Biochemist: Which surface does this antibody Fv cover? Its target is a DUF4177 domain-containing protein from Cyanophyceae, and numbering runs sequentially along each chain rather than by an antibody scheme.

Target: MMQRFEYLTVYANAKGEYQTSTGIWRNMNHLGDLGWELISVVNDSSELVAFFKRSLPSDNQIIESDRS

Starting design: VH: EVQLVQSGAEVKKPGSSVKVSCKASGGSSSLYVLSWVRQAPGQGLEWMGGIDDIEETANYAQKFQGRVTITADESTSTAYMELSSLRSEDTAVYYCARDSYVVYGYALESWGQGTLVTVSS VL: NFMLTQPHSVSESPGKTVTISCTRSSGSISSTNVYWYQQRPGSAPTTVIYRNTNRASGVPDRFSGSIDSSSNSASLTISGLKTEDEADYYCQSADSTDYILVFGGGTKLTVL

Predicted starting complex, target first:
């Protein structure tokens, strides 16, 4: 049983917010409520970048199946 | 590097529906945040709605609420826009456009080639 | 909802500078990001400016974007105009409470 993940990178700030696709700041708890887990926050050229992951549904198709 | 490839042109009668597809291929083929934008002949760009897999939402412009449905099939990297109760003023080129996923916060960076939908009696 | 108002057309000579305005009718222009798109006849739009001021990949330095909060507007400035800059230009922003995108009416740039 292979657990698979999807990943997201967003701008973040010290208030615990992330920047949405339209440029507004929202509390990271919103992503948490949708199953996104914060992995890391890095400084990139004076901006904070947050990395999130979220579990994909389990897939019993074999290791090489990217297409189903 | 990602390409959005749309289904071909369609000719429709008033009162019918149209469903346009938009397939992501190449590079990262995830749909992420995908919008549908139309352009009537000689007119400007008009946002119809979009689907956001990140925030798990679908949003529609008020003008199209009730007539447009946007869906996605992640297994085929394909999004769909269905517009119902077609009228002659729905004649337009319909574009899909994907938000770039290089640091969230970019808007429509990749655009499909457009699909002409002609509504005539 | 809000509207983004652009001039219908602007024209200027090669080598000169043109500025295309984009005025937001309600809510702050600074509340969400502004994007600029270029569209040539028969083609899909392409991004010129993202996140207010950043040039998209391959866009020449003579294109710049700016925000003026006091007039509640964004601007696209093109210096050193070339005939290939002749196109339609659209600004785009979003509602600050709903994820709803709004395009400006578009501006036809003619390079005489």
């Amino acid at each position: 049983m292979m657990q698979r993940f999807e990943y997201l990178t967003v701008y973040a700030n010290a208030k615990g917010e992330y920047q949405t696709s339209t440029g507004i700041w929202r509390n990271m708890n919103h992503l948490g409520d949708l199953g996104w887990e914060l992995i890391s926050v890095v400084n990139d050229s004076s901006e904070l970048v947050a990395f999130f992951k979220r579990s994909l549904p389990s897939d019993n198709q074999i290791i090489e199946s990217d297409r189903s | 590097e990602v390409q959005l490839v749309q289904s071909g042109a369609e000719v429709k009668k008033p009162g019918s529906s149209v469903k346009v597809s938009c397939k992501a291929s190449g590079g990262s083929s995830s749909l992420y945040v995908l919008s549908w934008v139309r352009q009537a002949p000689g007119q400007g760009l008009e946002w119809m709605g979009g689907i956001d897999d990140i925030e798990e939402t679908a949003n529609y412009a008020q003008k199209f609420q009730g007539r447009v449905t946007i869906t996605a099939d992640e297994s085929t990297s394909t999004a769909y826009m269905e517009l119902s109760s077609l009228r002659s003023e729905d004649t337009a080129v319909y574009y899909c456009a994907r938000d770039s996923y290089v640091v969230y916060g970019y808007a429509l960076e990749s655009w499909g080639q457009g699909t002409l939908v002609t509504v005539s009696s | 909802n809000f509207m983004l108002t652009q001039p219908h057309s602007v024209s200027e000579s090669p080598g000169k500078t043109v500025t295309i305005s984009c005025t937001r009718s309600s809510g702050s222009i600074s509340s969400t990001n502004v994007y600029w798109y270029q569209q040539r006849p028969g083609s899909a739009p392409t991004t010129v400016i993202y996140r207010n001021t950043n040039r998209a990949s391959g866009v020449p330095d003579r294109f710049s974007g700016s925000i003026d909060s006091s007039s509640n507007s964004a601007s696209l400035t093109i210096s050193g105009l070339k005939t290939e800059d002749e196109a339609d230009y659209y600004c785009q922003s979003a509602d600050s409470t709903d994820y709803i995108l709004v395009f400006g009416g578009g501006t036809k740039l003619t390079v005489l």

Structural biologist: It covers several strands, the loops beside them and part of a helix. The heavy chain meets hydrophobic target residues L8, V10 and W36, along with charged R26 and R54. The light chain reaches target Y11, T22 and E47. All structures here are computed, and every effect on binding is estimated from them rather than measured.

Biochemist: The first candidate has G to S at position 105 in heavy CDR3, where glycine just brushes target T20 and S21. What happens?

Structural biologist: The modelled interface is about as good as before, so the starting design remains the current lead. Serine finds no lasting contact, and light T32 loses its packing against target I24 at no apparent cost.

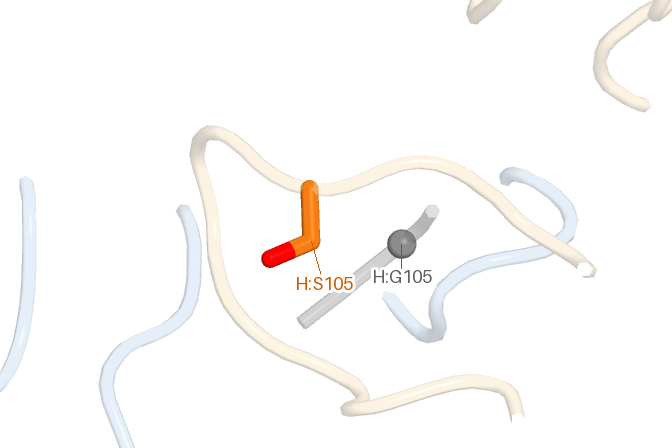
Heavy G to S at position 105, with the old residue gray and the new orange; target residues, blue in close-ups, are too distant to appear here. These views use one predicted model apiece and draw its polar contacts as dashes; the description keeps to bonds found in a majority of the models.

Biochemist: Heavy Y104 rests against target L8, V10, Q19, T20 and S21, and its backbone hydrogen-bonds to that of target T9. What about Y to W at position 104?

Structural biologist: The prediction is essentially unchanged, and tyrosine stays. Tryptophan lies against target T9, V49 and F51, without the backbone bond. Its large ring may recover enough packing there to offset what it gives up.

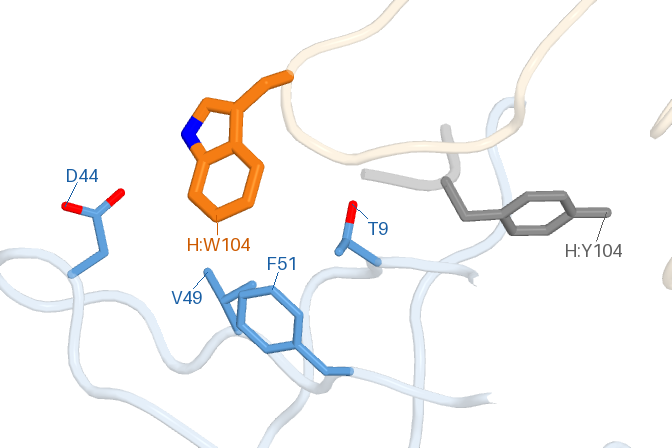
Heavy Y to W at position 104, with target T9, D44, V49 and F51.

Biochemist: In heavy CDR2, D53 makes a salt bridge and a backbone hydrogen bond with target R54, but sits near the like charge of target E6. How does D to W at position 53 fare?

Structural biologist: There is no clear predicted gain or loss, so aspartate is retained. The binder shifts, and tryptophan hydrogen-bonds to target E6, keeps the backbone bond and meets target I63 and R67. Those additions may be cancelled by the lost salt bridge and by heavy E74 approaching target E6.

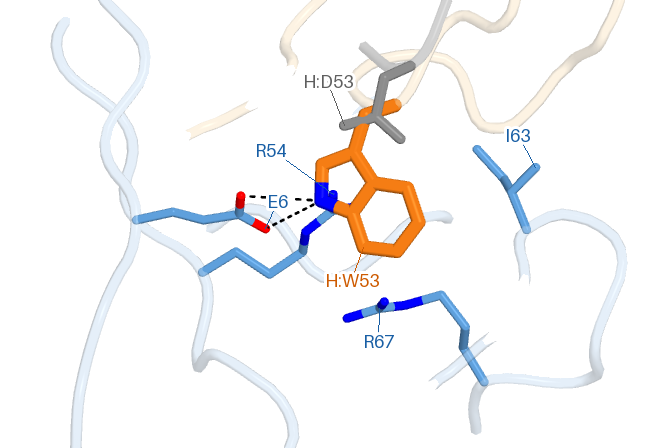
Heavy D to W at position 53, with target E6, R54, I63 and R67.

Biochemist: Heavy A58, in the same loop, has no consistent contact with the target. What does A to I at position 58 do?

Structural biologist: It is predicted to stabilize the complex, and this candidate becomes the current lead. Isoleucine has no consistent target partner either, so contacts do not explain the result. It might help support the loop.

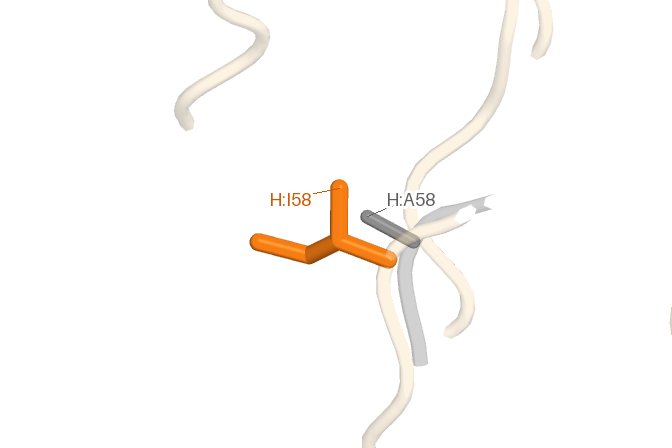
Heavy A to I at position 58, with no target residue near enough to show.

Biochemist: In that lead, heavy Y101 in CDR3 only grazes target L8 and T9. And with Y to M at position 101?

Structural biologist: The modelled interface improves, and the mutation is carried forward. Methionine makes only a glancing contact with target L8, leaving the cause unclear. Perhaps a flexible side chain fits more easily here than a rigid ring.

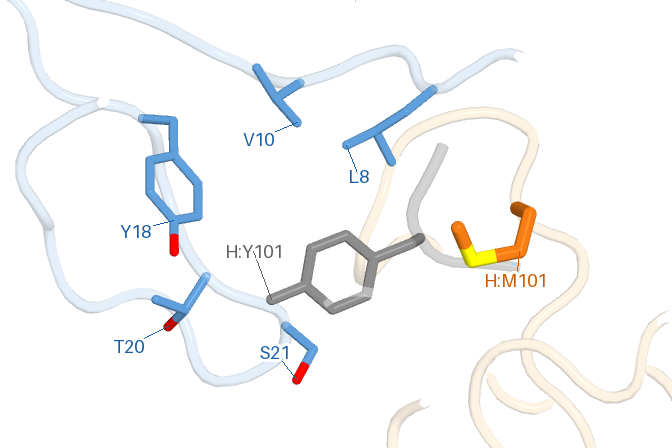
Heavy Y to M at position 101, with target L8, V10, Y18, T20 and S21.

Biochemist: Heavy G105 now skims only target S21. What comes of G to A at position 105?

Structural biologist: A predicted loss, so glycine stays. Alanine holds no target contact, and the binder changes position. The loop may prefer glycine's backbone freedom, although serine's neutral result in the starting design makes that uncertain.

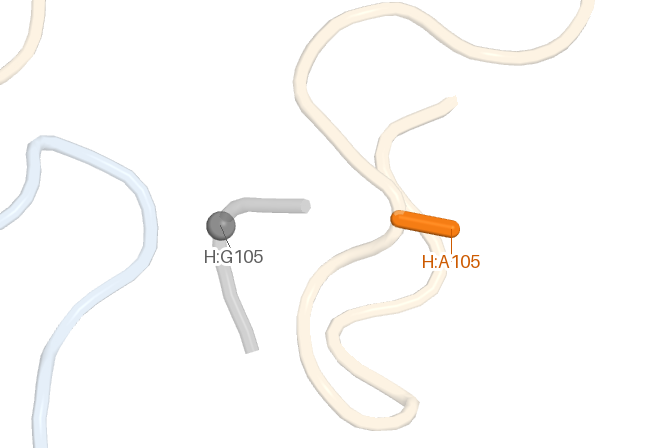
Heavy G to A at position 105, with no target residue near enough to show.

Biochemist: Heavy I54 in CDR2 nestles against target L8 and W36, with a backbone hydrogen bond to the latter. What about I to V at position 54?

Structural biologist: That gives a predicted gain, and valine joins the current lead. It keeps the same packing partners and hydrogen bond, so the contacts offer no explanation. The smaller branched side chain may simply sit more comfortably on this hydrophobic patch.

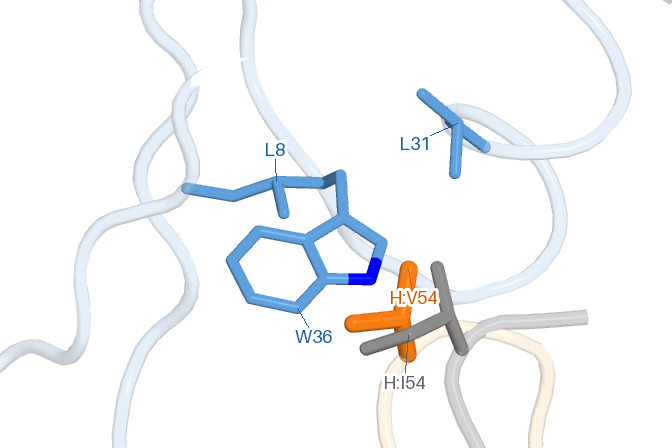
Heavy I to V at position 54, with target L8, L31 and W36.

Biochemist: Light R51 in CDR2 lies against target Y11, hydrogen-bonds to target Q19 and forms a salt bridge with target E47. What follows from R to Y at position 51?

Structural biologist: The modelled interface deteriorates sharply, and arginine is kept. Tyrosine still meets target Y11 but makes neither polar interaction, while light N33 loses its backbone bond to target T22. Packing alone apparently cannot replace arginine's charge and hydrogen bonding.

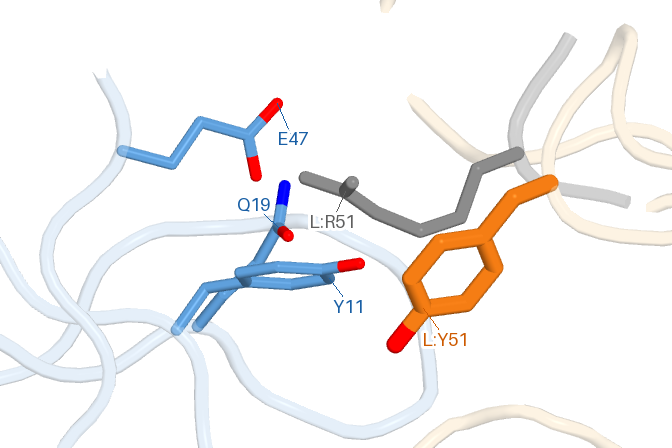
Light R to Y at position 51, with target Y11, Q19 and E47.

Biochemist: Heavy Y104 currently contacts target L8, V10, T20 and S21 and pairs with the backbone of target T9. How about Y to D at position 104?

Structural biologist: This is predicted to destabilize the complex greatly, so it is dropped. Aspartate merely brushes target Y11. The binder moves, bringing heavy S30, Y32 and M101 to target E6, Y7 and T20, respectively. Since tryptophan is tolerated earlier, this largely hydrophobic site probably needs aromatic bulk that a short, charged side chain cannot supply.

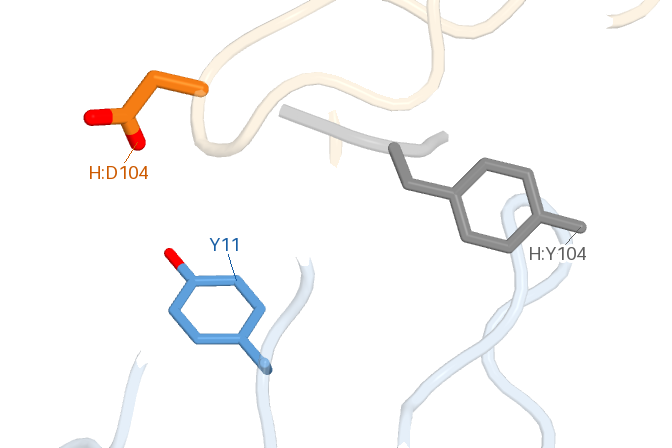
Heavy Y to D at position 104, with target Y11.

Biochemist: Heavy D99 in CDR3 has no regular partner on the target. What is the effect of D to E at position 99?

Structural biologist: The modelled interface improves, making this candidate the current lead. Glutamate keeps the charge and, being one methylene longer, just reaches target S21. That reach may help, though so faint a contact is a thin explanation.

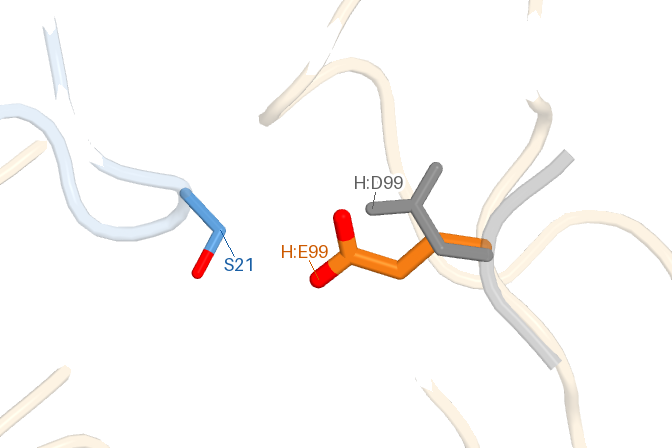
Heavy D to E at position 99, with target S21.

Biochemist: Light T97 in CDR3 makes marginal contact with target R26. What about T to Q at position 97?

Structural biologist: Predicted stability stays about level, and threonine remains. Glutamine grazes target I24 and R26, probably too loosely to matter.

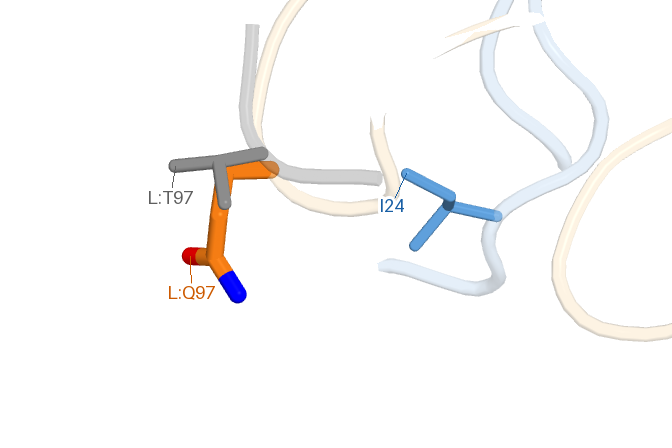
Light T to Q at position 97, with target I24.

Biochemist: Heavy G105 still sits at the edge of target S21. What happens with G to L at position 105?

Structural biologist: The predicted loss is large, and the current lead stands. Leucine skims target T9 and F51 as the binder shifts. Heavy Y104 loses target L8, V10 and its backbone bond to target T9, meeting target V49 instead. Hydrogen bonds from heavy E55 to target H30 and light R51 to target Y11 appear but do not compensate. Leucine's bulk plausibly disturbs the loop more than serine or alanine does.

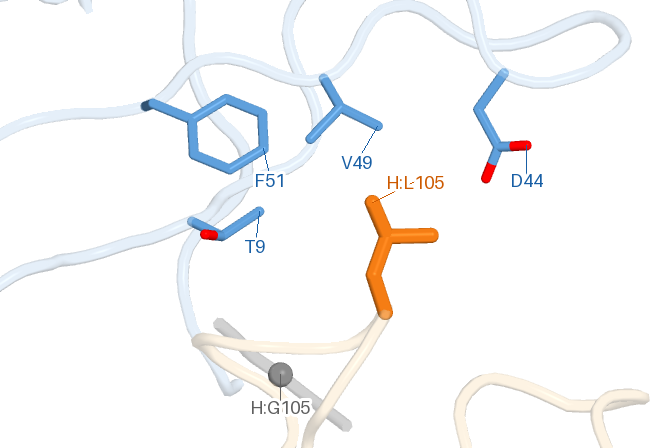
Heavy G to L at position 105, with target T9, D44, V49 and F51.

Biochemist: Heavy E55 in CDR2 rests against target Y18 and H30, hydrogen-bonds to that tyrosine and forms a salt bridge with target R26. What does E to R at position 55 give?

Structural biologist: It is predicted to destabilize the complex severely and is not kept. Arginine loses those interactions and puts a positive charge beside target R26, likely turning attraction into repulsion.

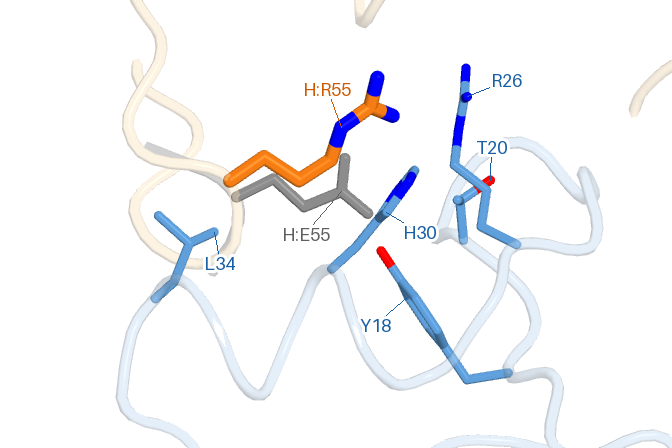
Heavy E to R at position 55, with target Y18, T20, R26, H30 and L34.

Biochemist: And E to Y at position 55, replacing that same heavy glutamate between target Y18, R26 and H30?

Structural biologist: The modelled interface deteriorates greatly, so glutamate stays. Tyrosine leans on target R26 and H30 without the salt bridge or the bond to target Y18. The binder repositions, gaining contacts through heavy Y32, E99 and M101, but heavy V54 leaves target L8 and heavy D53 loses its backbone bond to target R54. Both replacements suggest that this site needs a carboxylate.

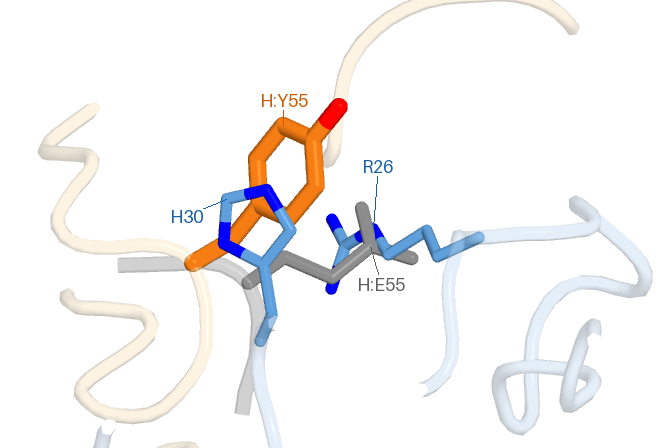
Heavy E to Y at position 55, with target R26 and H30.

Biochemist: Light Y50, a framework residue, just reaches target Y11. How does Y to F at position 50 compare?

Structural biologist: It is predicted to be roughly neutral and is not adopted. Phenylalanine keeps the same faint contact, suggesting that the hydroxyl contributes little.

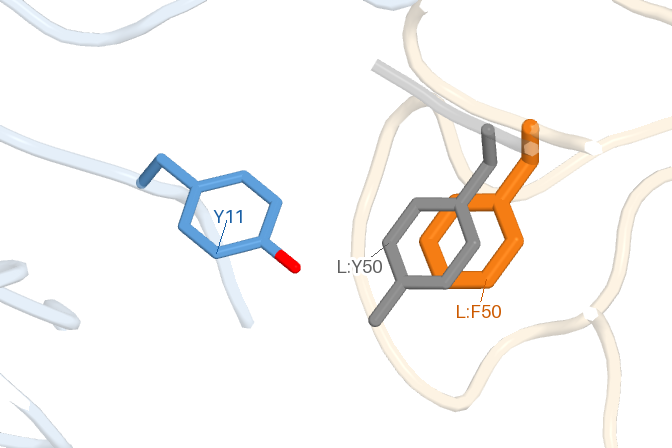
Light Y to F at position 50, with target Y11.

Biochemist: Heavy V103 in CDR3 lies along target strand residues T9, V10 and Y11. What about V to N at position 103?

Structural biologist: The mutation brings a predicted loss, so valine is retained. Asparagine keeps only target Y11. Its polar amide probably suits this stretch less well than valine's compact hydrophobic branch.

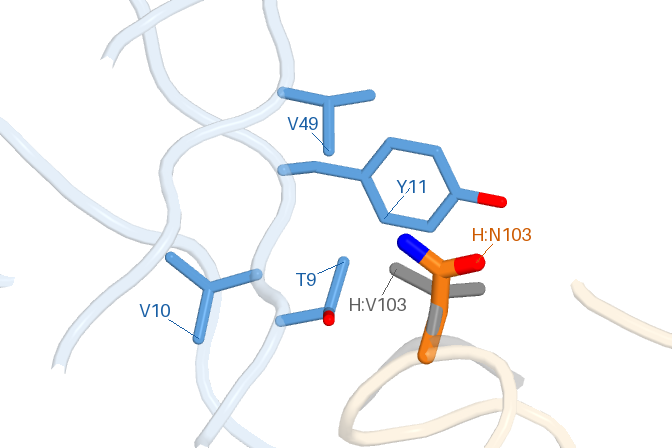
Heavy V to N at position 103, with target T9, V10, Y11 and V49.

Biochemist: Which candidate ranks highest overall?

Structural biologist: The one combining four heavy mutations: I to V at position 54, A to I at position 58, D to E at position 99 and Y to M at position 101. It shows a large predicted gain over the start, and its interface is modelled with confidence.

Final design: VH: EVQLVQSGAEVKKPGSSVKVSCKASGGSSSLYVLSWVRQAPGQGLEWMGGIDDVEETINYAQKFQGRVTITADESTSTAYMELSSLRSEDTAVYYCARESMVVYGYALESWGQGTLVTVSS VL: NFMLTQPHSVSESPGKTVTISCTRSSGSISSTNVYWYQQRPGSAPTTVIYRNTNRASGVPDRFSGSIDSSSNSASLTISGLKTEDEADYYCQSADSTDYILVFGGGTKLTVL

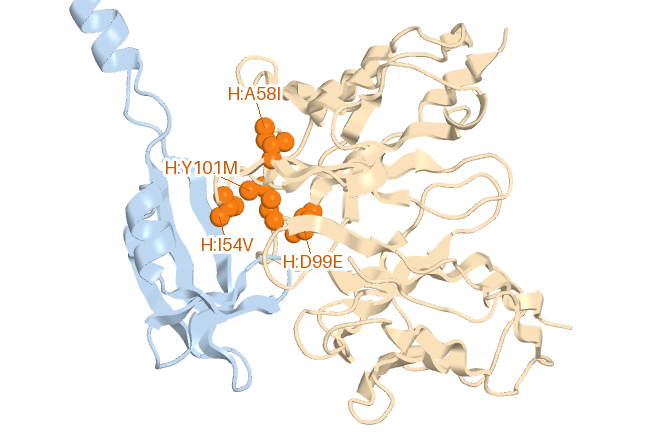
The whole final complex, with the target pale blue, the binder pale orange and side chains that differ from the start as orange spheres.

Biochemist: What does this target want from a binder?

Structural biologist: The predictions favor hydrophobic packing on the strands, flanked by matched charges. For packing, that means an aromatic ring at heavy 104, valine at heavy 103 and a small branched side chain at heavy 54 against target L8 and W36. For charge, it means glutamate at heavy 55 facing target R26 and arginine at light 51 facing target E47. Heavy D53 and E56 also pair with target R54, though the former can give way to tryptophan, while light CDR1 and CDR3 hold the loop around target T22.

The predictions also favor heavy I58, E99 and M101, for reasons their contacts leave open. They argue against removing the charge pairs at heavy 55 or light 51, putting a short polar or charged side chain at heavy 103 or 104, and replacing heavy G105 with alanine or, especially, leucine.